# Tuning a nanobody against a DUF4258 protein

On this DUF4258 domain-containing protein from Planctomycetia, our binder covers a patch of beta strands and the loop and helical residues around them. Charged and greasy side chains sit side by side here. The binder is a 119-residue nanobody whose three binding loops, CDR1 to CDR3, all reach the patch.

Target sequence: MRHRFLWDDEPDIGNVDHIAEHGLTTDDVESAFEDIQKHTTSRSSGRPAIWGVTDDGRMIFVAYEVIDKDENLIYVHTAFEKESD

Starting nanobody: QVQLVESGGGLVQAGGTLKLSCAASGSTSRIKLLAWYRQAPGKQRELVASILSYGSIDYADSVKGRFTISKDNAENTLYLRMNSLKPEDTAVYYCKAIELLPGLPYDYWGQGTQVTVSS

This is the structural model for those sequences.
């Protein structure tokens, strides 16, 4: 069952603006969930997380919360691109 | 706060049609998901259909092609049109809303409306 996303576009407080601060769109995040490389946890929050690859080939980290298991509905708390060494 | 009131349930023969309504009132501007659930006697409550605020719709496999979820944003009302009803659709149908406060999702449930499908 594919993930469904709870996107909040309320300015400043929503998760759309939060991921945009890292140069990511909702489409970037959703595409990364189509190409998950690793399931992990966020060290700072303990939330479930993934490393996934966007449609344009970027590796991103996404930390999220499961809002509704029946819907496979998640709220993305943060996302950012893997940094180059 | 959000209040949800279901209506439109009743007794119908197999093969029939019903349209359920769920009127939402209160602070509705932050509702991000609306859904129909149902619970038959002795069974767990199950998702029937849901609609996200940006239009994404999902249906349980058991109702696909027979049921249609829709909403009227001007009236803050969620609908479920149920066609080709079967005795297995007999249940209490509940409306659900998810309100998204900053960092905090809240679930709201209606009282339910009974649908009884006779053979």
């Amino acid at each position: 069952m594919r993930h469904r996303f709870l996107w909040d576009d309320e300015p400043d407080i929503g998760n759309v603006d939060h991921i945009a601060e890292h140069g990511l769109t909702t489409d970037d995040v959703e595409s990364a969930f189509e190409d998950i490389q690793k399931h992990t946890t966020s060290r700072s929050s303990g939330r479930p997380a993934i490393w996934g690859v966007t449609d344009d080939g970027r590796m991103i980290f996404v930390a999220y919360e499961v809002i509704d298991k029946d819907e496979n509905l998640i709220y993305v708390h943060t996302a950012f691109e893997k940094e180059s060494d | 706060q959000v209040q949800l009131v279901e209506s439109g349930g009743g007794l119908v023969q197999a093969g029939g049609t019903l349209k359920l309504s769920c009127a939402a009132s209160g602070s509705t501007s932050r509702i991000k998901l609306l859904a129909w659930y149902r619970q038959a006697p002795g069974k767990q409550r199950e998702l029937v259909a849901s609609i996200l605020s940006y239009g994404s719709i999902d249906y349980a496999d058991s109702v696909k092609g027979r049921f249609t979820i829709s909403k009227d944003n001007a009236e803050n009302t969620l609908y479920l049109r149920m066609n080709s009803l079967k005795p297995e659709d007999t249940a209490v149908y509940y409306c659900k809303a998810i309100e998204l406060l900053p960092g905090l999702p809240y679930d709201y449930w209606g009282q339910g409306t009974q649908v009884t499908v006779s053979s």

Every structure and binding effect below comes from computation, not experiment. Numbering runs sequentially along each chain, with no antibody scheme. Each candidate mutates the parent sequence, the best nanobody so far, and is compared with it.

## 1. L52D, S56Q and P102I

Together, L52D, S56Q and P102I weaken predicted affinity. In the parent, CDR2's Leu52 rests against target Arg4, the Ser56 backbone hydrogen-bonds to that arginine, and CDR3's Pro102 touches target Ile13. The candidate has no reliable pose, so we cannot single out a culprit.

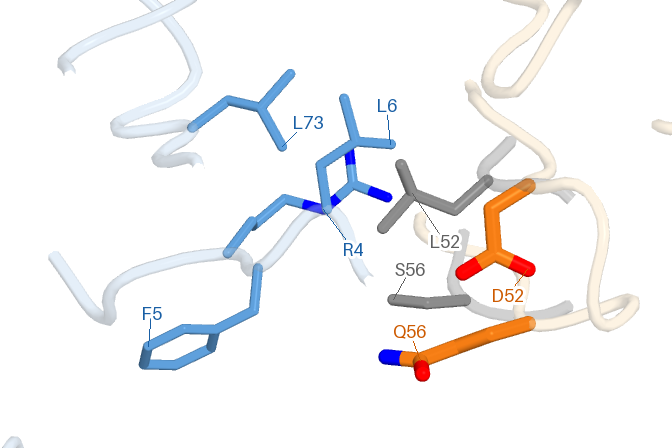
L52D and S56Q near target Arg4, Phe5, Leu6 and Leu73, with old side chains gray, new ones orange and target residues blue. These views use one predicted model apiece and draw its polar contacts as dashes; the text counts only contacts that most of the models share.

## 2. L33F

L33F is predicted to impair binding. CDR1's Leu33 leans on target Glu71, and with phenylalanine the complex cannot be placed confidently. A rigid ring may fit poorly where a branched chain sits.

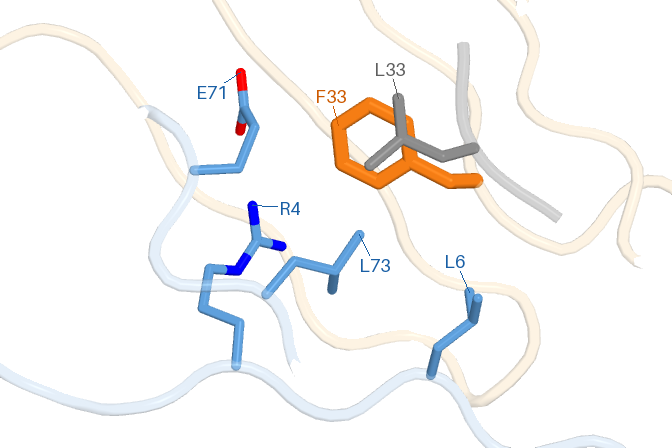
L33F with target Arg4, Leu6, Glu71 and Leu73.

## 3. L33A and K96H

The pair L33A and K96H is likely a setback. Alanine shortens the side chain that meets target Glu71, while mostly neutral histidine replaces the CDR3 lysine that forms a salt bridge with target Asp68. Either could matter, and no dependable pose emerges.

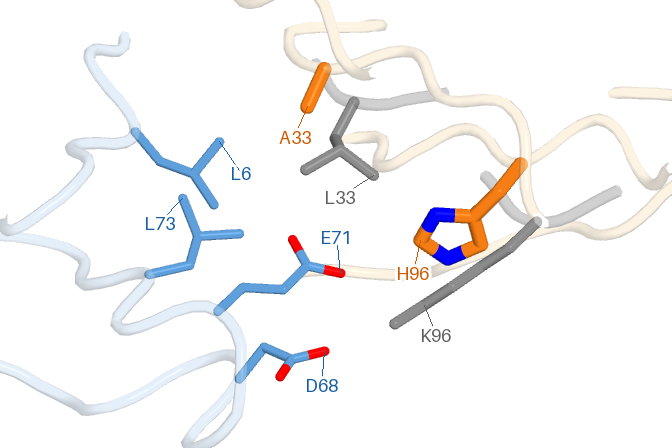
L33A and K96H with target Leu6, Asp68, Glu71 and Leu73.

## 4. I57V

I57V leaves predicted affinity about as it is. CDR2's Ile57 only grazes target Arg4, and valine makes no lasting contact, so there seems little to lose. The parent stays.

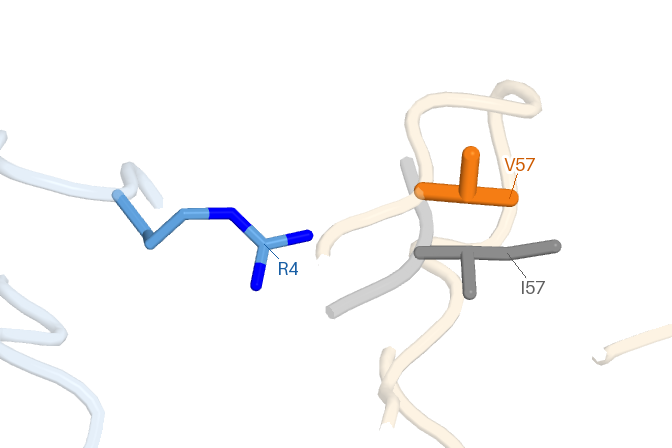
I57V beside target Arg4.

## 5. S56D

S56D is predicted to improve binding by a large margin. Aspartate keeps serine's backbone hydrogen bond to target Arg4 and adds salt bridges to target Arg2 and Arg4. Next door, the binder's Ile57 gains a backbone hydrogen bond to Arg2. A negative charge appears to suit this positive corner, and the candidate becomes the parent.

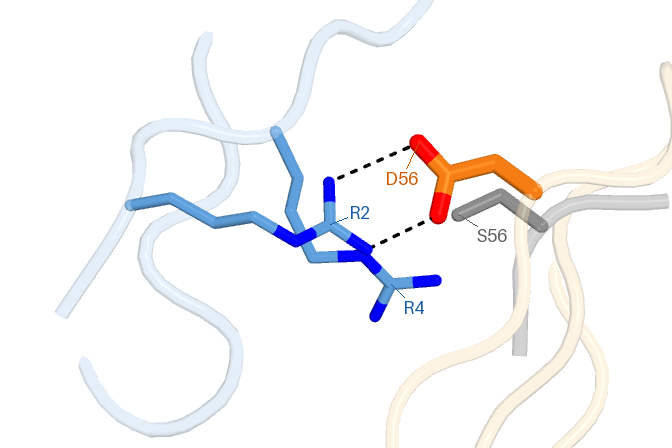
S56D with target Arg2 and Arg4.

## 6. S50Y

S50Y is likely a major setback. CDR2's little Ser50 hydrogen-bonds to target Arg4 and Glu71. Tyrosine also has a hydroxyl, but carries it beyond a bulky ring that may not fit between them. No trustworthy pose results.

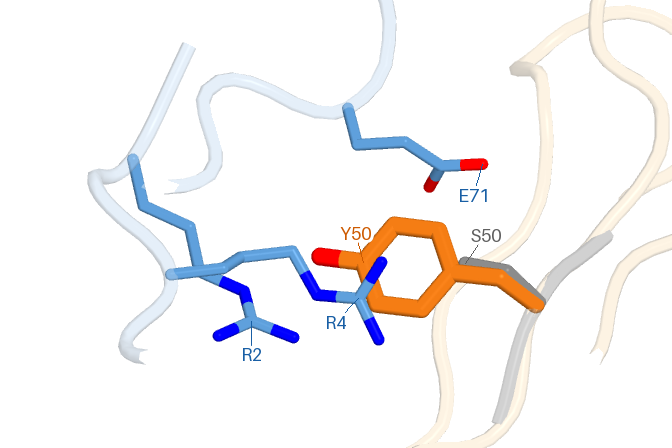
S50Y laid onto the parent's pose, with target Arg2, Arg4 and Glu71.

## 7. L33V

With L33V, predicted affinity drops. Leucine sits firmly against target Glu71, whereas valine merely brushes it and target Leu6 and Leu73. Elsewhere, binder Tyr37 gains a hydrogen bond to target Asp68, binder Leu52 meets Leu73, and binder Asp107 no longer crowds Asp68, all without making up the loss. Since phenylalanine also fares worse, leucine's size and shape seem to matter.

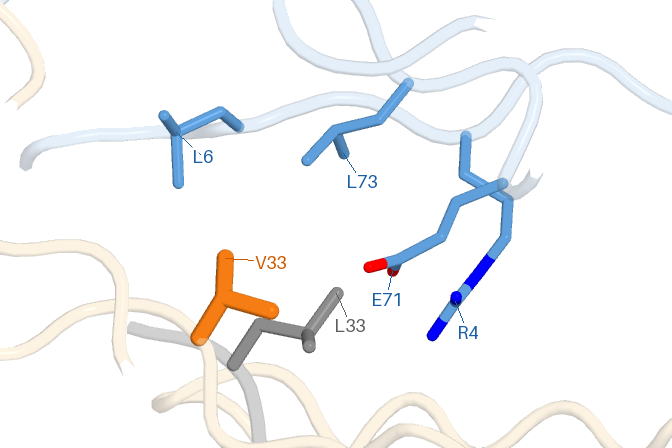
L33V with target Arg4, Leu6, Glu71 and Leu73.

## 8. L100W

L100W is expected to improve binding. CDR3's Leu100 lies against target Leu6, Asp8 and Tyr75. Tryptophan keeps those neighbors and reaches target Ile67, while binder Ile98 settles against target Asp68. The broad ring plausibly covers this largely hydrophobic spot more fully, and it joins the parent sequence.

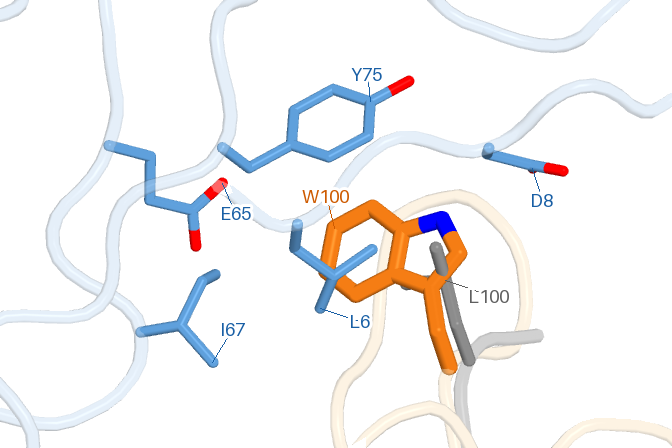
L100W with target Leu6, Asp8, Glu65, Ile67 and Tyr75.

## 9. D58W and L101R

Combining D58W and L101R is likely an improvement. CDR2's Asp58 touches target Arg4, and tryptophan extends that contact to target Met1. CDR3 position 101 has no persistent contact as leucine or arginine. The added packing is a plausible explanation, but neither mutation is tested alone. Both carry forward.

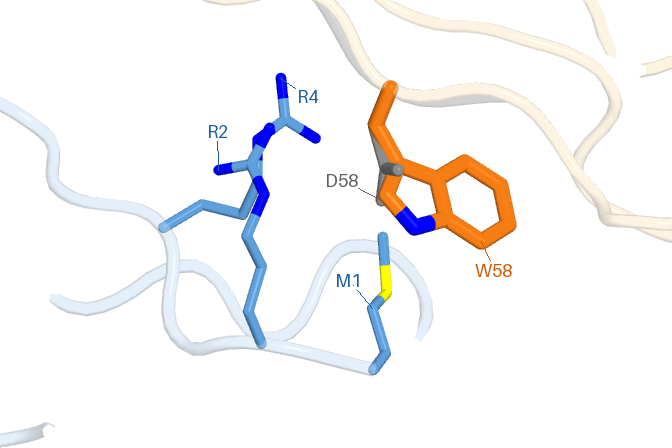
D58W with target Met1, Arg2 and Arg4.

## 10. Y54H

Y54H weakens predicted affinity. CDR2's Tyr54 hydrogen-bonds to the backbone of target Phe5 and nestles against target Trp7. Histidine bonds to the Trp7 backbone instead and loses the packing, suggesting that the smaller ring cannot do both jobs.

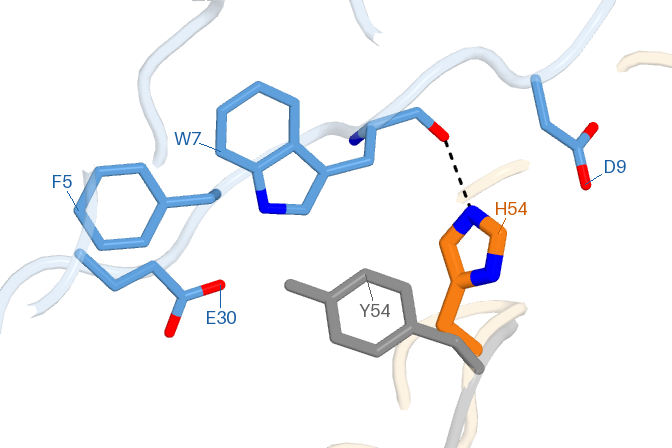
Y54H with target Phe5, Trp7, Asp9 and Glu30.

## 11. P105A

P105A makes little difference to predicted binding. CDR3's Pro105 rests on target Ile67, which alanine only skims, while binder Arg30 picks up a salt bridge with target Asp8. The changes may cancel, or both may be minor. Proline stays.

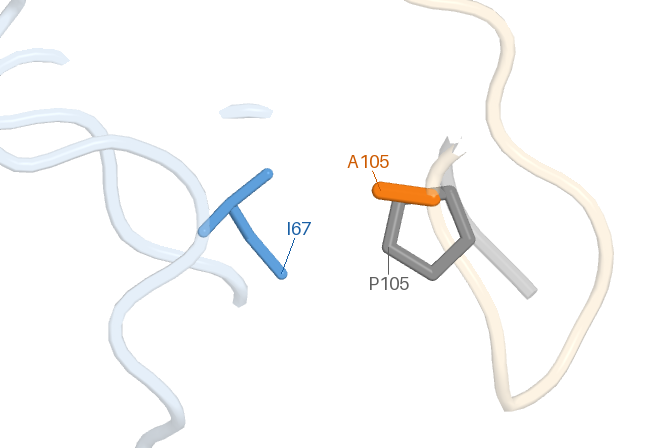
P105A beside target Ile67.

## 12. E99Y and P105A

E99Y with P105A is likely a wash. CDR3 position 99 holds no steady contact before or after, and Ala105 lets go of target Ile67. In the framework, binder Tyr37 moves its hydrogen bond from target Glu71 to Asp70. The Ile67 contact looks dispensable, and the parent is unchanged.

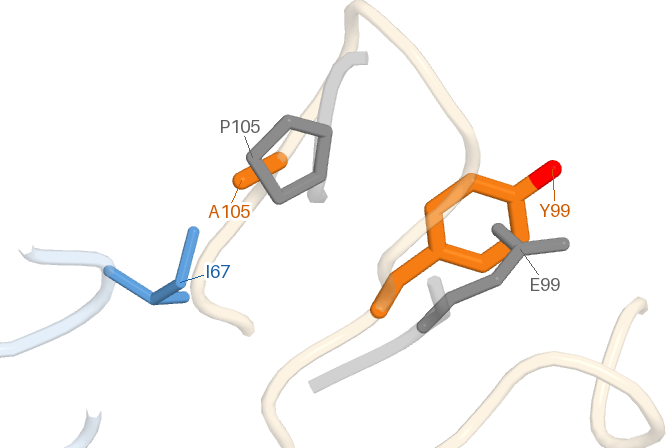
P105A and E99Y with target Ile67.

## 13. L33K, L52S and Y54W

L33K, L52S and Y54W together weaken predicted affinity sharply. They replace the residues that meet target Glu71, Arg4, and Phe5 and Trp7, respectively. Lysine might seem a natural partner for Glu71, but without a convincing pose we cannot judge the mutations separately.

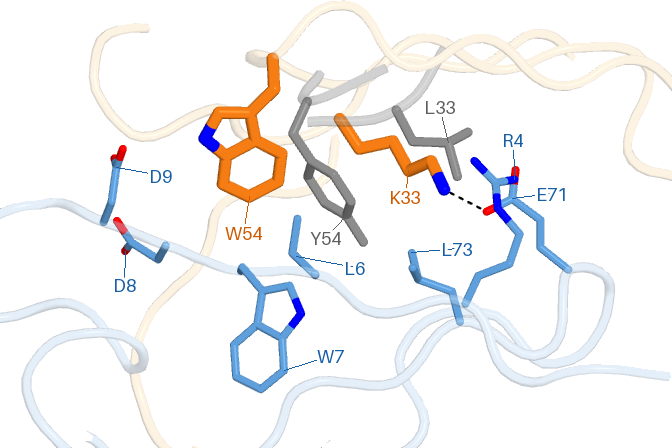
Y54W and L33K with target Arg4, Leu6, Trp7, Asp8, Glu71 and Leu73.

## 14. E99Y, G103P and D107T

The CDR3 trio E99Y, G103P and D107T is predicted to improve binding. Asp107 sits near target Asp68, like charge against like, whereas neutral threonine touches it lightly. Positions 99 and 103 make no lasting contact either way. Binder Leu47 gains target Met1, and binder Trp58 loses target Arg4.

Less repulsion may help, as may a loop stiffened by proline, but neither is isolated. All three mutations enter the parent sequence.

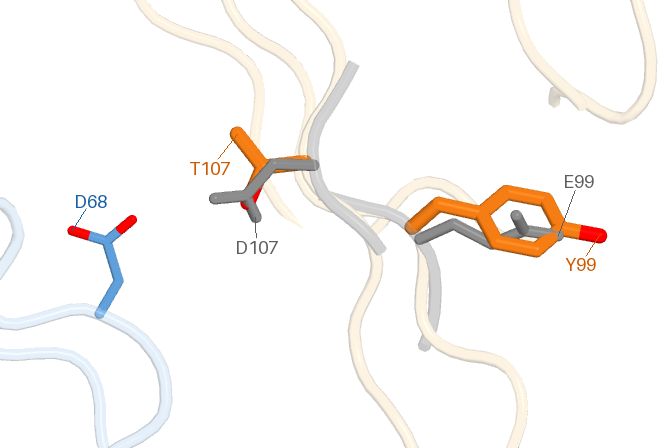
D107T and E99Y with target Asp68.

## 15. D56E and W100I

D56E plus W100I is likely a large step back. Glutamate keeps the salt bridge to target Arg4 but not Arg2, and binder Ile57 loses its backbone bond to Arg2. Isoleucine still meets target Leu6 and Tyr75 but gives up tryptophan's packing and hydrogen bond with target Asp8.

Binder Leu47 also leaves target Met1. New salt bridges from binder Arg30 and Lys32 to target Glu10 and Asp8 apparently cannot compensate.

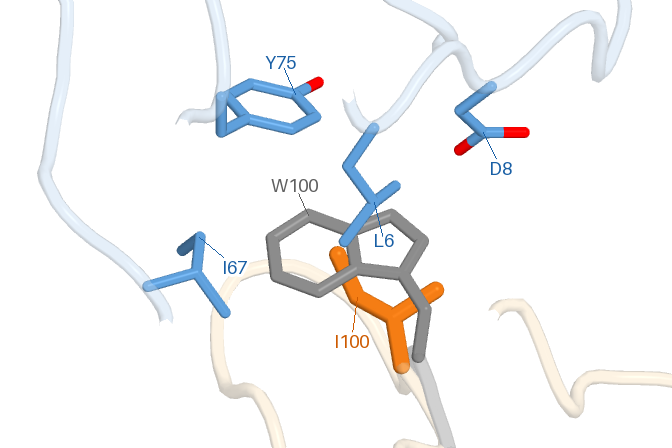
W100I with target Leu6, Asp8, Ile67 and Tyr75.

## 16. K32F, L52Q and Y54W

With K32F, L52Q and Y54W, predicted affinity falls steeply. In CDR1, Phe32 touches target Leu6 as lysine does. Gln52 trades packing against target Arg4 for a hydrogen bond to the target's Phe5 backbone, while Trp54 loses tyrosine's hold on Phe5 and Trp7. Binder Ile57 also loses its bond to target Arg2. CDR2 seems loosened, though no single mutation can be blamed.

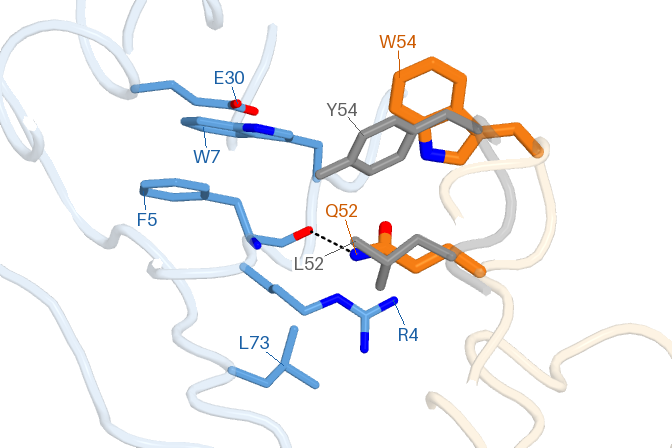
Y54W and L52Q with target Arg4, Phe5, Trp7, Glu30 and Leu73.

## 17. L52N and D56E

L52N with D56E is expected to impair binding severely. Asn52 gives up target Arg4 and just grazes target Phe5, and Glu56 holds neither of aspartate's arginine partners. Binder Tyr54 and Ile57 lose their hydrogen bonds to target Phe5 and Arg2, and binder Tyr37 leaves target Asp70. The right charge at position 56 appears insufficient here, although Asn52 may share responsibility.

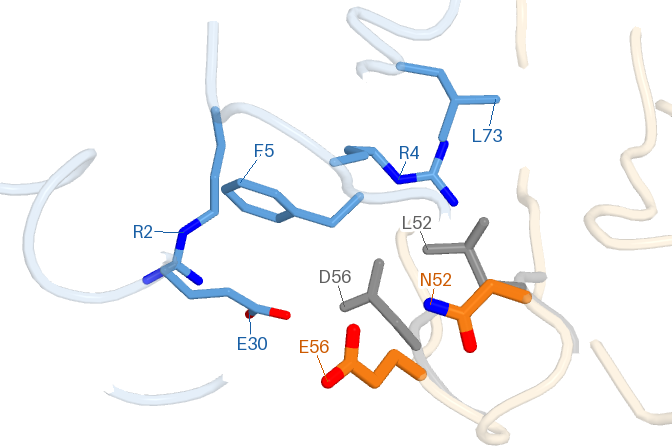
D56E and L52N with target Arg2, Arg4, Phe5, Glu30 and Leu73.

## 18. I51A, L52F and I57L

The CDR2 set I51A, L52F and I57L is likely a major setback. Phe52 keeps target Arg4 and adds target Phe5 and Leu73. However, Ala51 loses a faint touch on Arg4, and Leu57 only brushes Arg4, losing the backbone bond to target Arg2. Binder Tyr54 lets go of Phe5 and Trp7, and binder Leu47 of target Met1. Extra packing at one position may come at its neighbors' expense.

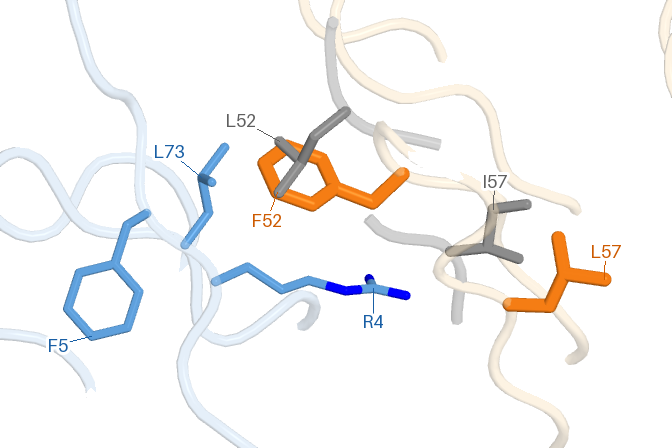
L52F and I57L with target Arg4, Phe5 and Leu73.

## 19. I98Y

I98Y greatly weakens predicted affinity. CDR3's Ile98 fits against target Asp68 and Leu73. Tyrosine instead meets target Leu6 and Ile67, hydrogen-bonding to the Ile67 backbone. Binder Arg30 gains a salt bridge to target Glu10 and binder Trp58 regains target Arg4, while binder Leu47 and Pro105 lose Met1 and Ile67. The contacts alone do not explain so large a drop, though the ring may be too big for isoleucine's niche.

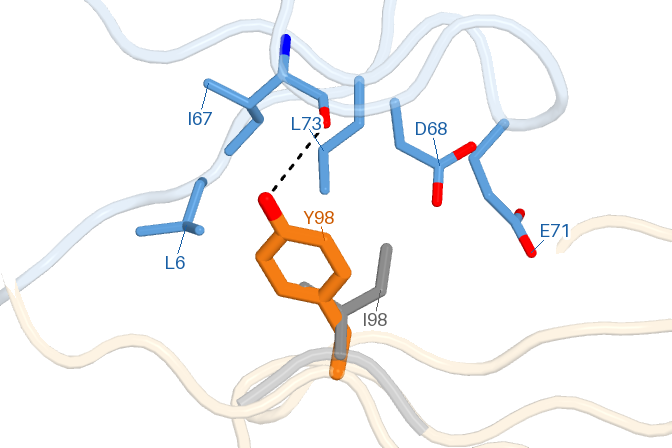
I98Y with target Leu6, Ile67, Asp68, Glu71 and Leu73.

## The best design

Candidate 14 is the best overall, carrying S56D, D58W, E99Y, L100W, L101R, G103P and D107T. It is predicted to bind far better than the starting nanobody, with a confidently modeled interface.

Final nanobody: QVQLVESGGGLVQAGGTLKLSCAASGSTSRIKLLAWYRQAPGKQRELVASILSYGDIWYADSVKGRFTISKDNAENTLYLRMNSLKPEDTAVYYCKAIYWRPPLPYTYWGQGTQVTVSS

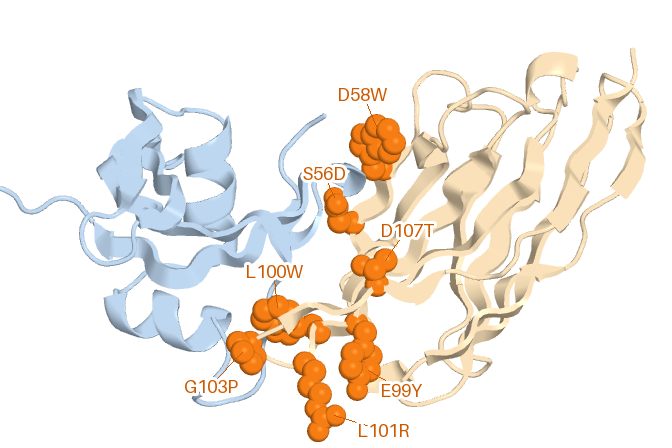
The final complex, with the target pale blue, the binder pale orange and side chains that differ from the start as orange spheres.

## What this target wants

The predictions favor aspartate at binder position 56, facing target Arg2 and Arg4, and tryptophan at 100, covering target Leu6, Asp8 and Tyr75. Each raises predicted affinity as a lone mutation.

Around these, they favor a small, polar Ser50 between target Arg4 and Glu71, Leu33 against Glu71, Tyr54 along target Phe5 and Trp7, and a compact Ile98 by target Asp68 and Leu73. Evidence from combined mutations, which is less direct, supports keeping Leu52 against Arg4, Lys96 paired with Asp68, Trp58 near target Met1 and a neutral residue at 107. Binder positions 57 and 105 tolerate modest trimming.

The predictions argue against bulky rings at binder positions 33, 50 and 98, and against shrinking 33 or 54. Glutamate at 56 and replacements of Leu52 appear only in combinations that fare worse, so treat them with caution. Above all, new contacts seem a poor trade when they loosen CDR2's hold on the target's N-terminal stretch.